The target was a DUF1659 domain-containing protein from Clostridiaceae.

Target sequence: MAAMENKIGSSLILRKVVSTTLEGKEVCKTQRFSKVKITATAQDIFDIAEAMSALIVYPVKEILKEDTSTVING

Starting minibinder sequence: SSVNFGSVFRKAMEIYLANGGAKKPEEVPIDEEALEGLDVDVEEEEDEEEEDEEEKEKKAIIEALQTFLAMLIAAKTDPKMKSIAKKIDEVFEN

Backbone model:
């Protein structure tokens, strides 16, 4: 038997820089958007996140796609 | 905390249409009645030291609404933003 993965959900995460320390280290917070279709491409995610980042007052340091999968013996 | 992307985007569209004269997202009021009926998908993670859960959810929804309103207003004159707004409808679940 071999284990299998089935993707069941995706989320888009923006990691925003909300401040910096005196030594120049960035302080970040995340904003998570759930219910992304599992068929969304990385290009779609990037294009949407880039457009959102242009409108957010805080710079976006990272764009993350978080996938959730079931793992079963098939 | 996490925000249901499709639900919030559709609410932002409703607010945008109701305020069709707005030129900037700051000109669009978002009150507590506008937040009614929005689905916030809250799966409790084991985060300690956080406080008012209701207030965190409210802030998360407002931030998302403001971002989407800004996008919809920009889409009136920016074809790239218009294309992105349409793609959001295709990429996110209801």
């Amino acid at each position: 038997m071999a284990a299998m993965e089935n993707k069941i959900g995706s989320s888009l995460i923006l990691r925003k820089v909300v401040s910096t320390t005196l030594e120049g280290k960035e302080v970040c917070k995340t904003q998570r958007f759930s219910k992304v279709k599992i068929t969304a491409t990385a290009q779609d995610i990037f294009d949407i996140a880039e457009a959102m980042s242009a409108l957010i007052v805080y710079p976006v340091k990272e764009i993350l796609k978080e996938d959730t999968s079931t793992v079963i013996n098939g | 905390s996490s925000v249901n992307f499709g639900s919030v985007f559709r609410k932002a569209m409703e607010i945008y249409l109701a305020n069709g004269g707005a030129k900037k997202p700051e000109e669009v009021p978002i009150d507590e009645e506008a937040l009614e009926g929005l689905d916030v998908d809250v799966e409790e993670e084991e985060d300690e030291e956080e406080e008012d859960e209701e207030e965190k959810e409210k802030k998360a929804i407002i931030e998302a609404l403001q971002t989407f309103l800004a996008m919809l207003i920009a889409a009136k004159t920016d074809p790239k933003m218009k294309s992105i707004a349409k793609k959001i409808d295709e990429v996110f679940e209801n």

All structures and outcomes described here came from model predictions, and none was measured in an experiment.

The first candidate made D41I+K80R+E90D in the starting binder, which served as the parent sequence. D41 had no steady target contact, K80 grazed target E50, and E90 hydrogen-bonded to target K37 through the backbone. The predicted effect was neutral, and the parent sequence stayed. R80 formed a salt bridge with E50 and D90 kept the K37 bond, but binder F92 left target I48, so gain and loss may have cancelled.

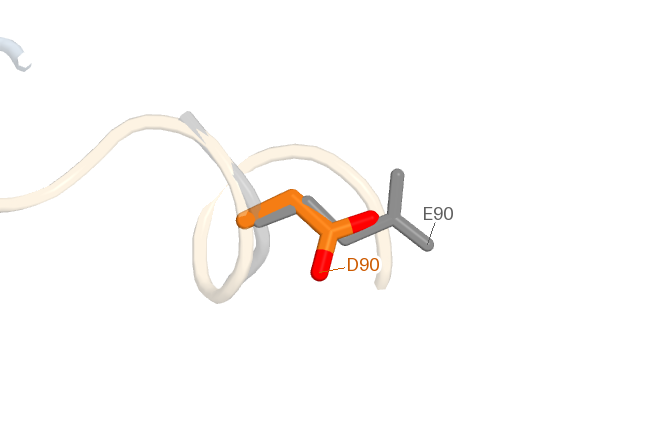
E90D, with no target residue near enough to draw; close-ups show old side chains in gray, new ones in orange and target residues in blue. Dashes in these pictures mark polar contacts in a single prediction; the description keeps to bonds found in a majority of the models.

In N4D+M71Y+F92E, N4 had rested on target K35, M71 in helix 3 on target A51, M52 and L55, and F92 on target V36 and I48. This candidate was predicted to bind more weakly and was dropped. It had no reliable docking position. A charge at 92 or a rigid ring at 71 could have disturbed the hydrophobic packing.

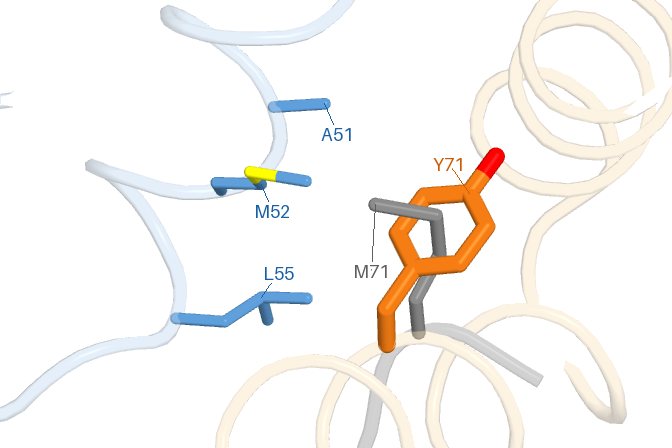
M71Y with target A51, M52 and L55.

E63R+A64G+V91L replaced a salt bridge to target K16, a small contact with target F33, and a helix 4 valine lying on target D44 and I48. Predicted binding was about the same, leaving the parent sequence in place. R63 brought like charge near K16 but hydrogen-bonded to target Q31. G64 only brushed F33, while L91 traded I48 for target A40. These positions seemed to allow some rearrangement.

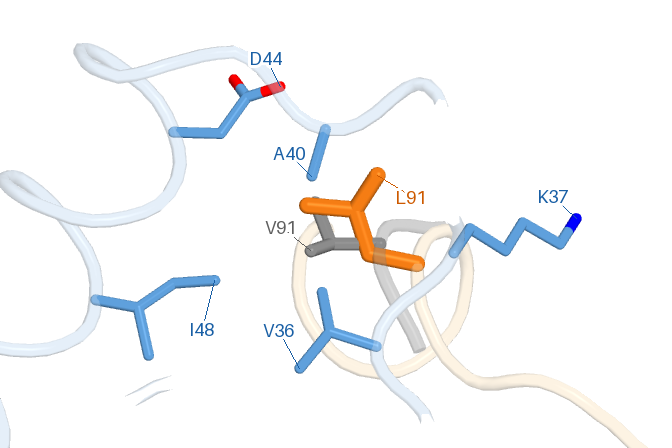
V91L with target V36, K37, A40, D44 and I48.

S2F+K87F+F92E altered S2, which lay against target R32, along with F92 and K87. The lysine, in helix 4, had packed on target D44 and I48 and formed a salt bridge with D44. The combination was computed to be strongly unfavorable and was discarded. No dependable complex emerged. As before, glutamate at 92 may have been poorly suited to target V36 and I48.

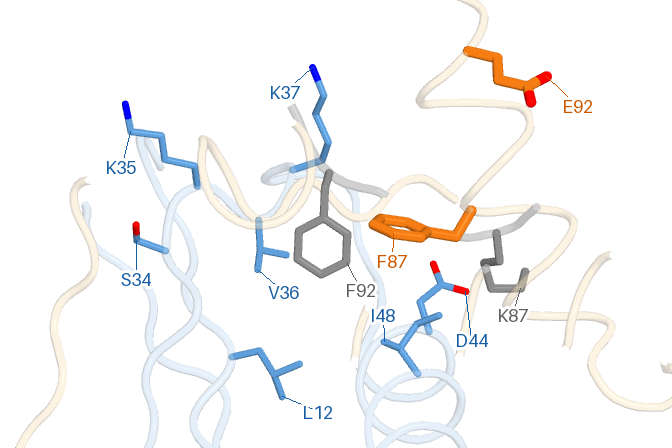
K87F and F92E with target L12, S34 to K37, D44 and I48.

P25V+A74I+K87L paired another replacement of that lysine with changes to a loop proline and a helix 3 alanine, neither in steady contact with the target. The predicted effect was positive, and this became the parent sequence. I74 reached target L55, and L87 still packed on target D44 and I48 without the salt bridge, while V25 made no steady contact. The new hydrophobic contact may have helped, although binder M71, M81 and I84 each lost some packing.

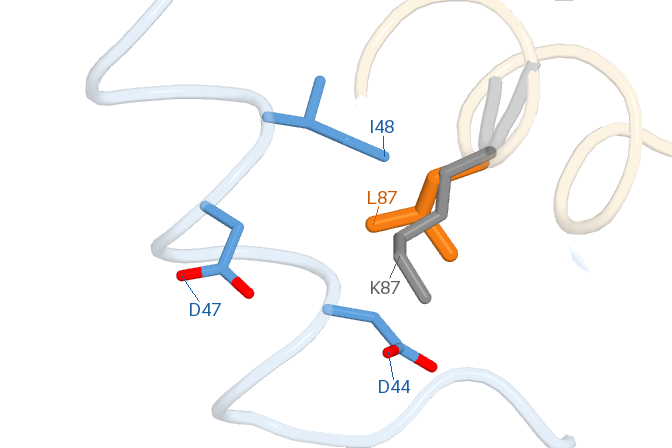
K87L with target D44, D47 and I48.

V3A+E43F+L87I changed L87, the non-contacting loop residue E43, and V3, which paired backbone to backbone with target R32 and S34 and packed on target F33. It was predicted to destabilize the complex and was not kept. A3 retained only a hydrogen bond to S34, F43 skimmed target T30 and R32, and I87 kept the leucine's partners. Looser pairing with the target strand was one possible cause.

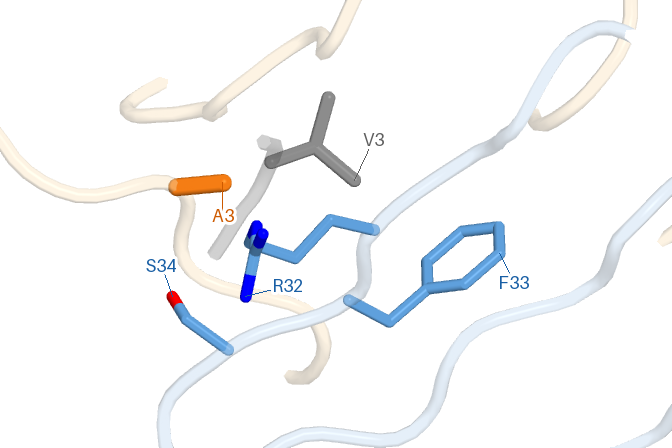
V3A with target R32, F33 and S34.

In F5L+L87Y+F92W, F5 at the start of helix 1 had packed on target F33, V36 and I48. L87 had lain on target D44 and I48, and F92 now only grazed target K35 and K37. Binding was predicted to be weaker, so the parent sequence stood. W92 packed broadly on target L12, K35, V36 and I48, but L5 gave up V36 and I48 for target M52, and Y87 left D44. Helix 3 lost several contacts too, suggesting that the tryptophan's gains came with a poorer fit elsewhere.

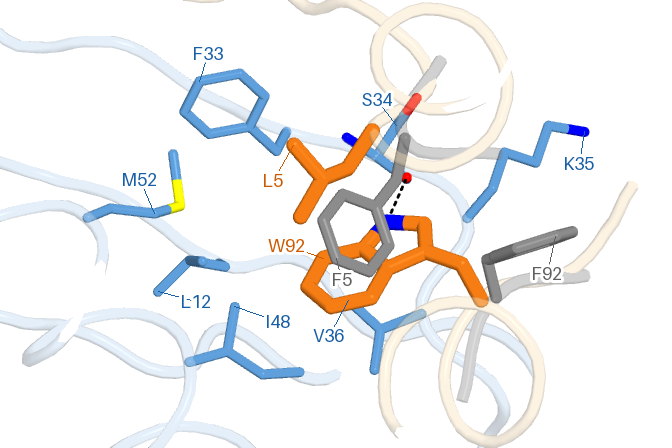
F92W and F5L with target L12, F33 to V36, I48 and M52.

D41Q+A64E+I84M involved D41, by now hydrogen-bonded to target S34, A64 against target F33, and I84 in helix 4 against target D47 and A51. The predicted effect was strongly negative, and the candidate was set aside. Its placement on the target was uncertain. Pressing a larger, charged side chain against F33 was a plausible cost.

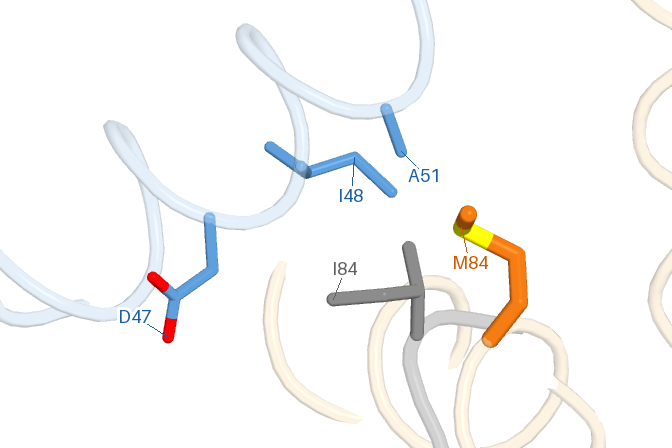
I84M with target D47, I48 and A51.

V3A+I88M+E90S again shortened the valine on the target strand, and also changed I88, on target I48, and E90, bonded to target K37. It was computed to be neutral and was not adopted. M88 and S90 preserved those contacts, while A3 held target S34 but lost R32 and F33. Alanine at 3 could thus be tolerated, making it doubtful as the sole cause of the earlier decline.

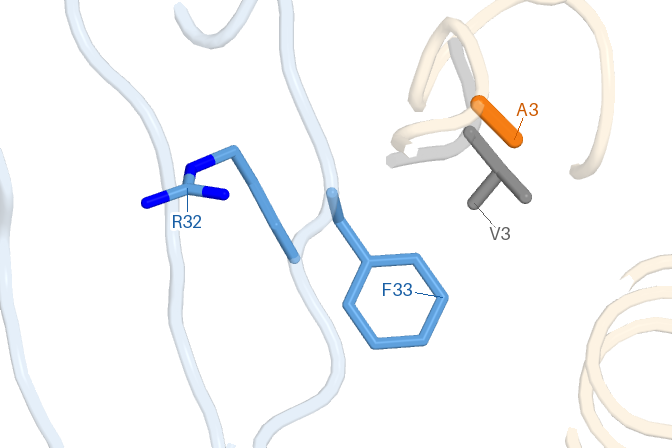
V3A with target R32 and F33.

For I74W+L87E+F92E, the old contacts were I74 on target L55, L87 on target D44 and I48, and F92 lightly on target K35 and K37. This candidate was predicted to bind far more weakly and was dropped. No binding position could be trusted. Glutamate at 87 would probably have been repelled by target D44 and D47, and tryptophan may have crowded L55.

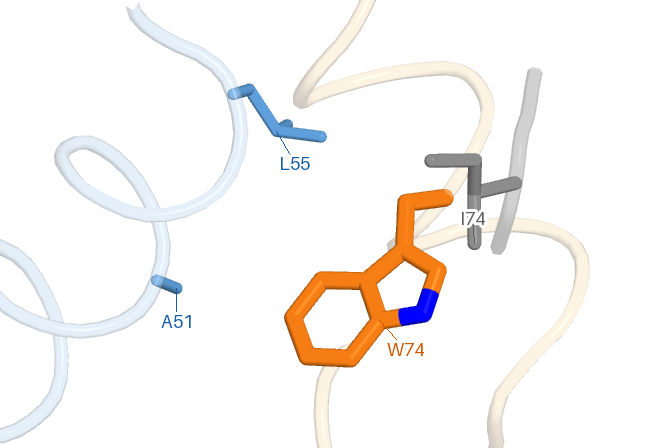
I74W, overlaid on the parent sequence's pose, with target A51 and L55.

L38V+L87K+E90L changed a loop leucine with no steady target contact, returned lysine to the site on target D44 and I48, and replaced the glutamate bonded to target K37. It was predicted to stabilize the complex and became the parent sequence. K87 formed salt bridges with target D44 and D47 while packing on I48, L90 kept the backbone bond, and V38 made no steady contact. Binder S2 gained a hydrogen bond to target R32, though I74 left target L55. Lysine plausibly suited this acidic patch, but leucine had also appeared in an improved candidate, so the charge alone could not be credited.

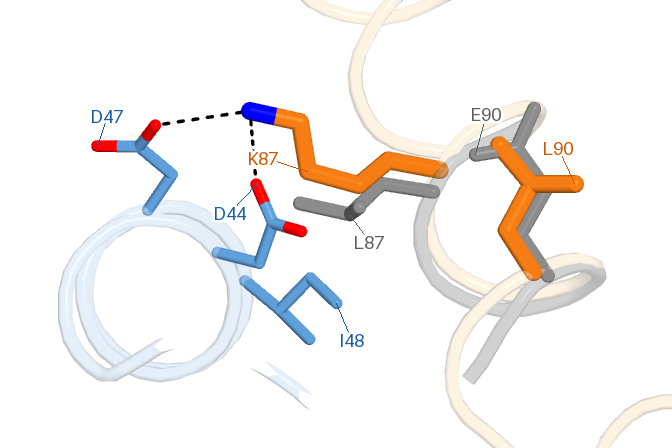
L87K and E90L with target D44, D47 and I48.

F5Q+F68A+I84D replaced F5 on target F33 and V36, F68 in helix 3 on target M52, and I84 on target I48 and A51. Computed to be highly unfavorable, it was discarded. The model found no convincing complex, probably because polar or small side chains left the hydrophobic surface poorly covered.

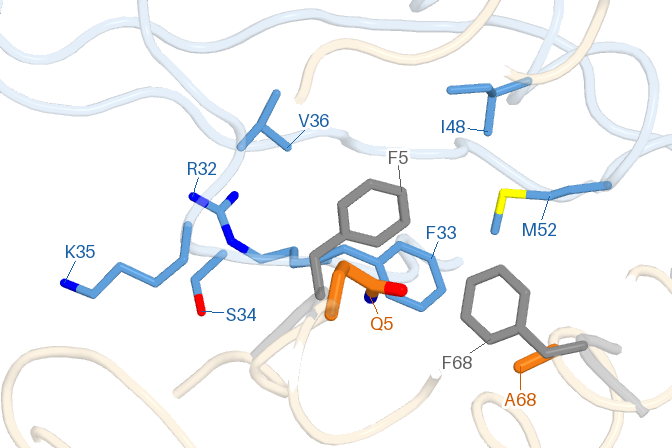
F5Q and F68A, overlaid on the parent sequence's pose, with target R32 to V36, I48 and M52.

In L65A+M81I+E93A, L65 had no steady target contact and M81 packed on target A51. E93, near the binder's C terminus, paired with the backbone of target K35 and lay against K35 and K37. Predicted binding fell sharply, and the parent sequence stayed. A93 kept K35 but lost K37, I81 hardly reached A51, and binder S2 lost its hydrogen bond. Removing an acid beside the target's lysines may have hurt, as may weakening helix 3's packing within the binder.

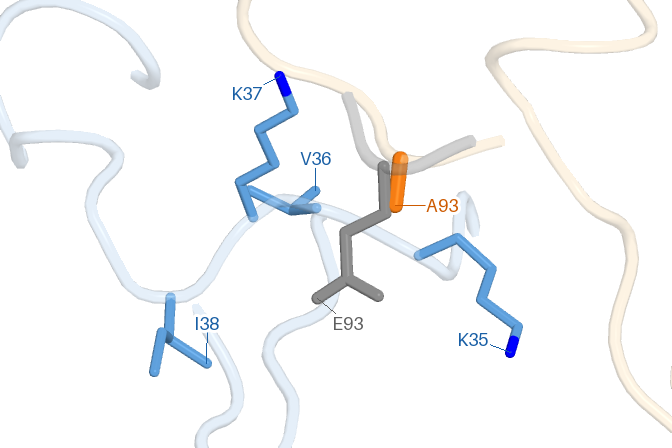
E93A with target K35, V36, K37 and I38.

N4F+F5L+K87Y changed N4 on target K35, F5 on target F33 and V36, and the lysine bridging target D44 and D47. It was predicted to destabilize the complex greatly and was not kept. The docking was unreliable. Tyrosine could not supply the salt bridges, and leucine likely filled the site at 5 less well.

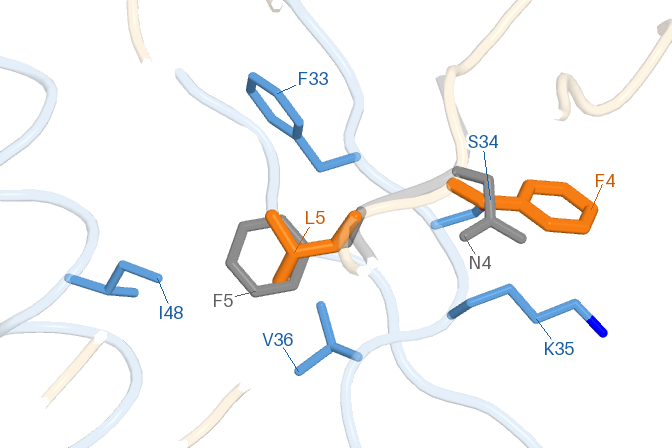
F5L and N4F with target F33 to V36 and I48.

F5S+V91D+F92Y altered F5 again, together with V91, which packed on target A40 and I48, and F92, which brushed target K35 and K37. A large negative effect was predicted, and the candidate was dropped. It had no well-defined bound position. Serine removed the ring beside target F33, and aspartate would have put charge against I48, either of which might have been costly.

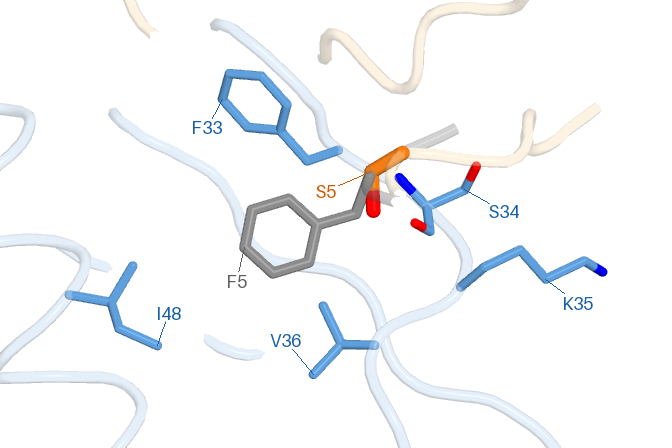
F5S, overlaid on the parent sequence's pose, with target F33 to V36 and I48.

I15L+I62R+D78N made replacements in helix 1, helix 3 and a loop, all at residues without steady target contacts. This candidate was predicted to bind more tightly and became the parent sequence. The new residues made no steady target contacts either, so the interface did not explain the gain. An effect on the binder's own fold or charge was possible.

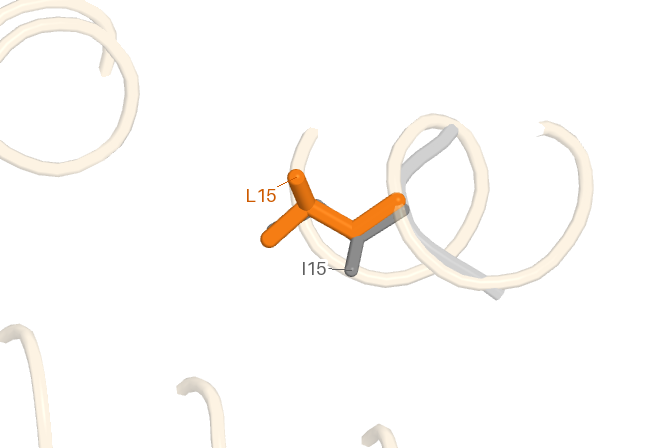
I15L, with no target residue near enough to draw.

In V3Y+I84V+E93A, V3 had paired with the backbone of target R32 and S34, I84 had packed on target D47, I48 and A51, and E93 had lain on target K35 and K37. The set was computed to be strongly unfavorable and was not adopted. Y3 kept the pairing and added packing on target F33, but V84 lost D47 and A93 lost K37. Binder S2 and D41 also lost packing on S34. The scattered losses apparently outweighed the added ring.

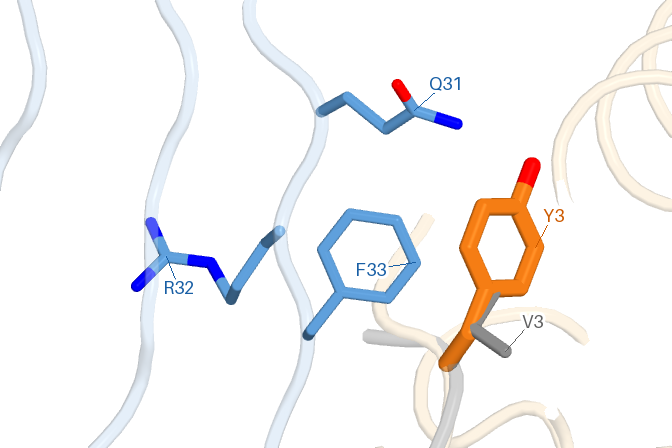
V3Y with target Q31, R32 and F33.

F68K+F92Y+E93D replaced F68 on target M52, F92 lightly touching target K35 to K37, and E93 on target K35 and K37. Much weaker binding was predicted, so the parent sequence stood. No credible complex was obtained. Lysine probably fitted poorly against the nonpolar M52, though the other replacements may have contributed.

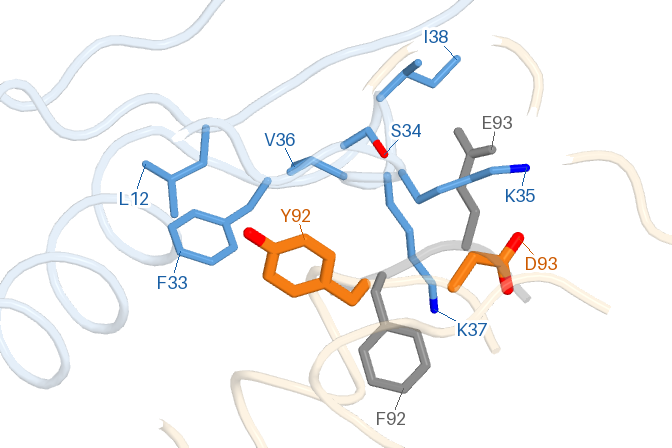
E93D and F92Y with target L12 and F33 to I38.

F5L+A64V+M81L changed F5 on target F33 and V36, A64 on F33, and M81, which only grazed target A51 and L55. The predicted effect was strongly negative, and the candidate was discarded. L5 lost V36 and the backbone bond to target S34, V64 still touched F33, and L81 hardly met A51. Binder V8 also left F33, suggesting that the packing around this ring had shifted.

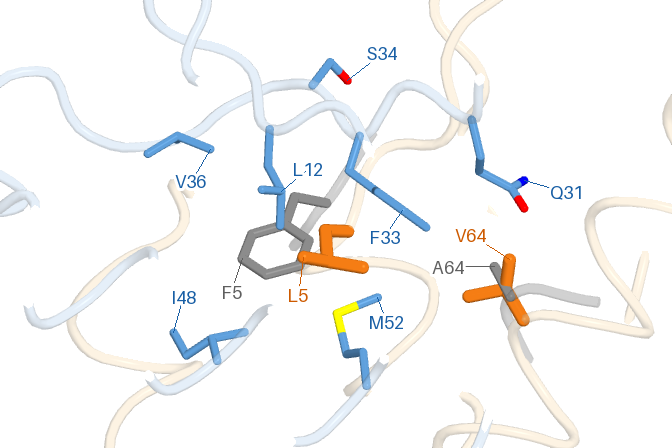
F5L and A64V with target L12, Q31, F33, S34, V36, I48 and M52.

The best design overall was the parent sequence produced by I15L+I62R+D78N. It differed from the start by I15L+P25V+L38V+I62R+A74I+D78N+E90L, with lysine restored at 87. It was predicted to bind far more tightly than the start, with a confidently modelled interface.

Final sequence: SSVNFGSVFRKAMELYLANGGAKKVEEVPIDEEALEGVDVDVEEEEDEEEEDEEEKEKKAIREALQTFLAMLIIAKTNPKMKSIAKKIDLVFEN

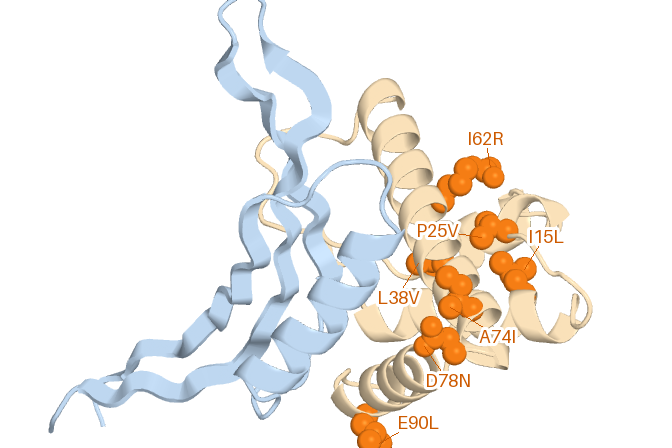
The final complex, with the target in pale blue, the binder in pale orange and side chains that differ from the start as orange spheres.

Because replacements always came in groups, the preferences at single positions remained inferences. The predictions favored a binder that paired its backbone with target R32 and S34 through V3 and F5, and with target K35 and K37 through V91 and E93. Around target F33 they favored phenylalanine at 5, supported by V8, and a small residue at 64. The target helix bearing I48, A51, M52 and L55 was best covered by largely nonpolar side chains: T67, F68, A70, M71, I84, I88 and V91.

At the edges, the predictions favored lysine at 87 beside target D44 and D47, with leucine a workable alternative, and glutamate at 93 beside the target's lysines. Binder E43 and E63 formed salt bridges with target R32 and K16, though the latter appeared dispensable. Position 90 accepted varied side chains, probably because its bond used the backbone.

The predictions disfavored charge at 64, 68, 84 or 91, and an aromatic or acidic residue at 87. Every candidate that replaced F5, I84, F92 or E93 was predicted to bind more weakly, even though F92 touched the target only lightly in the later designs.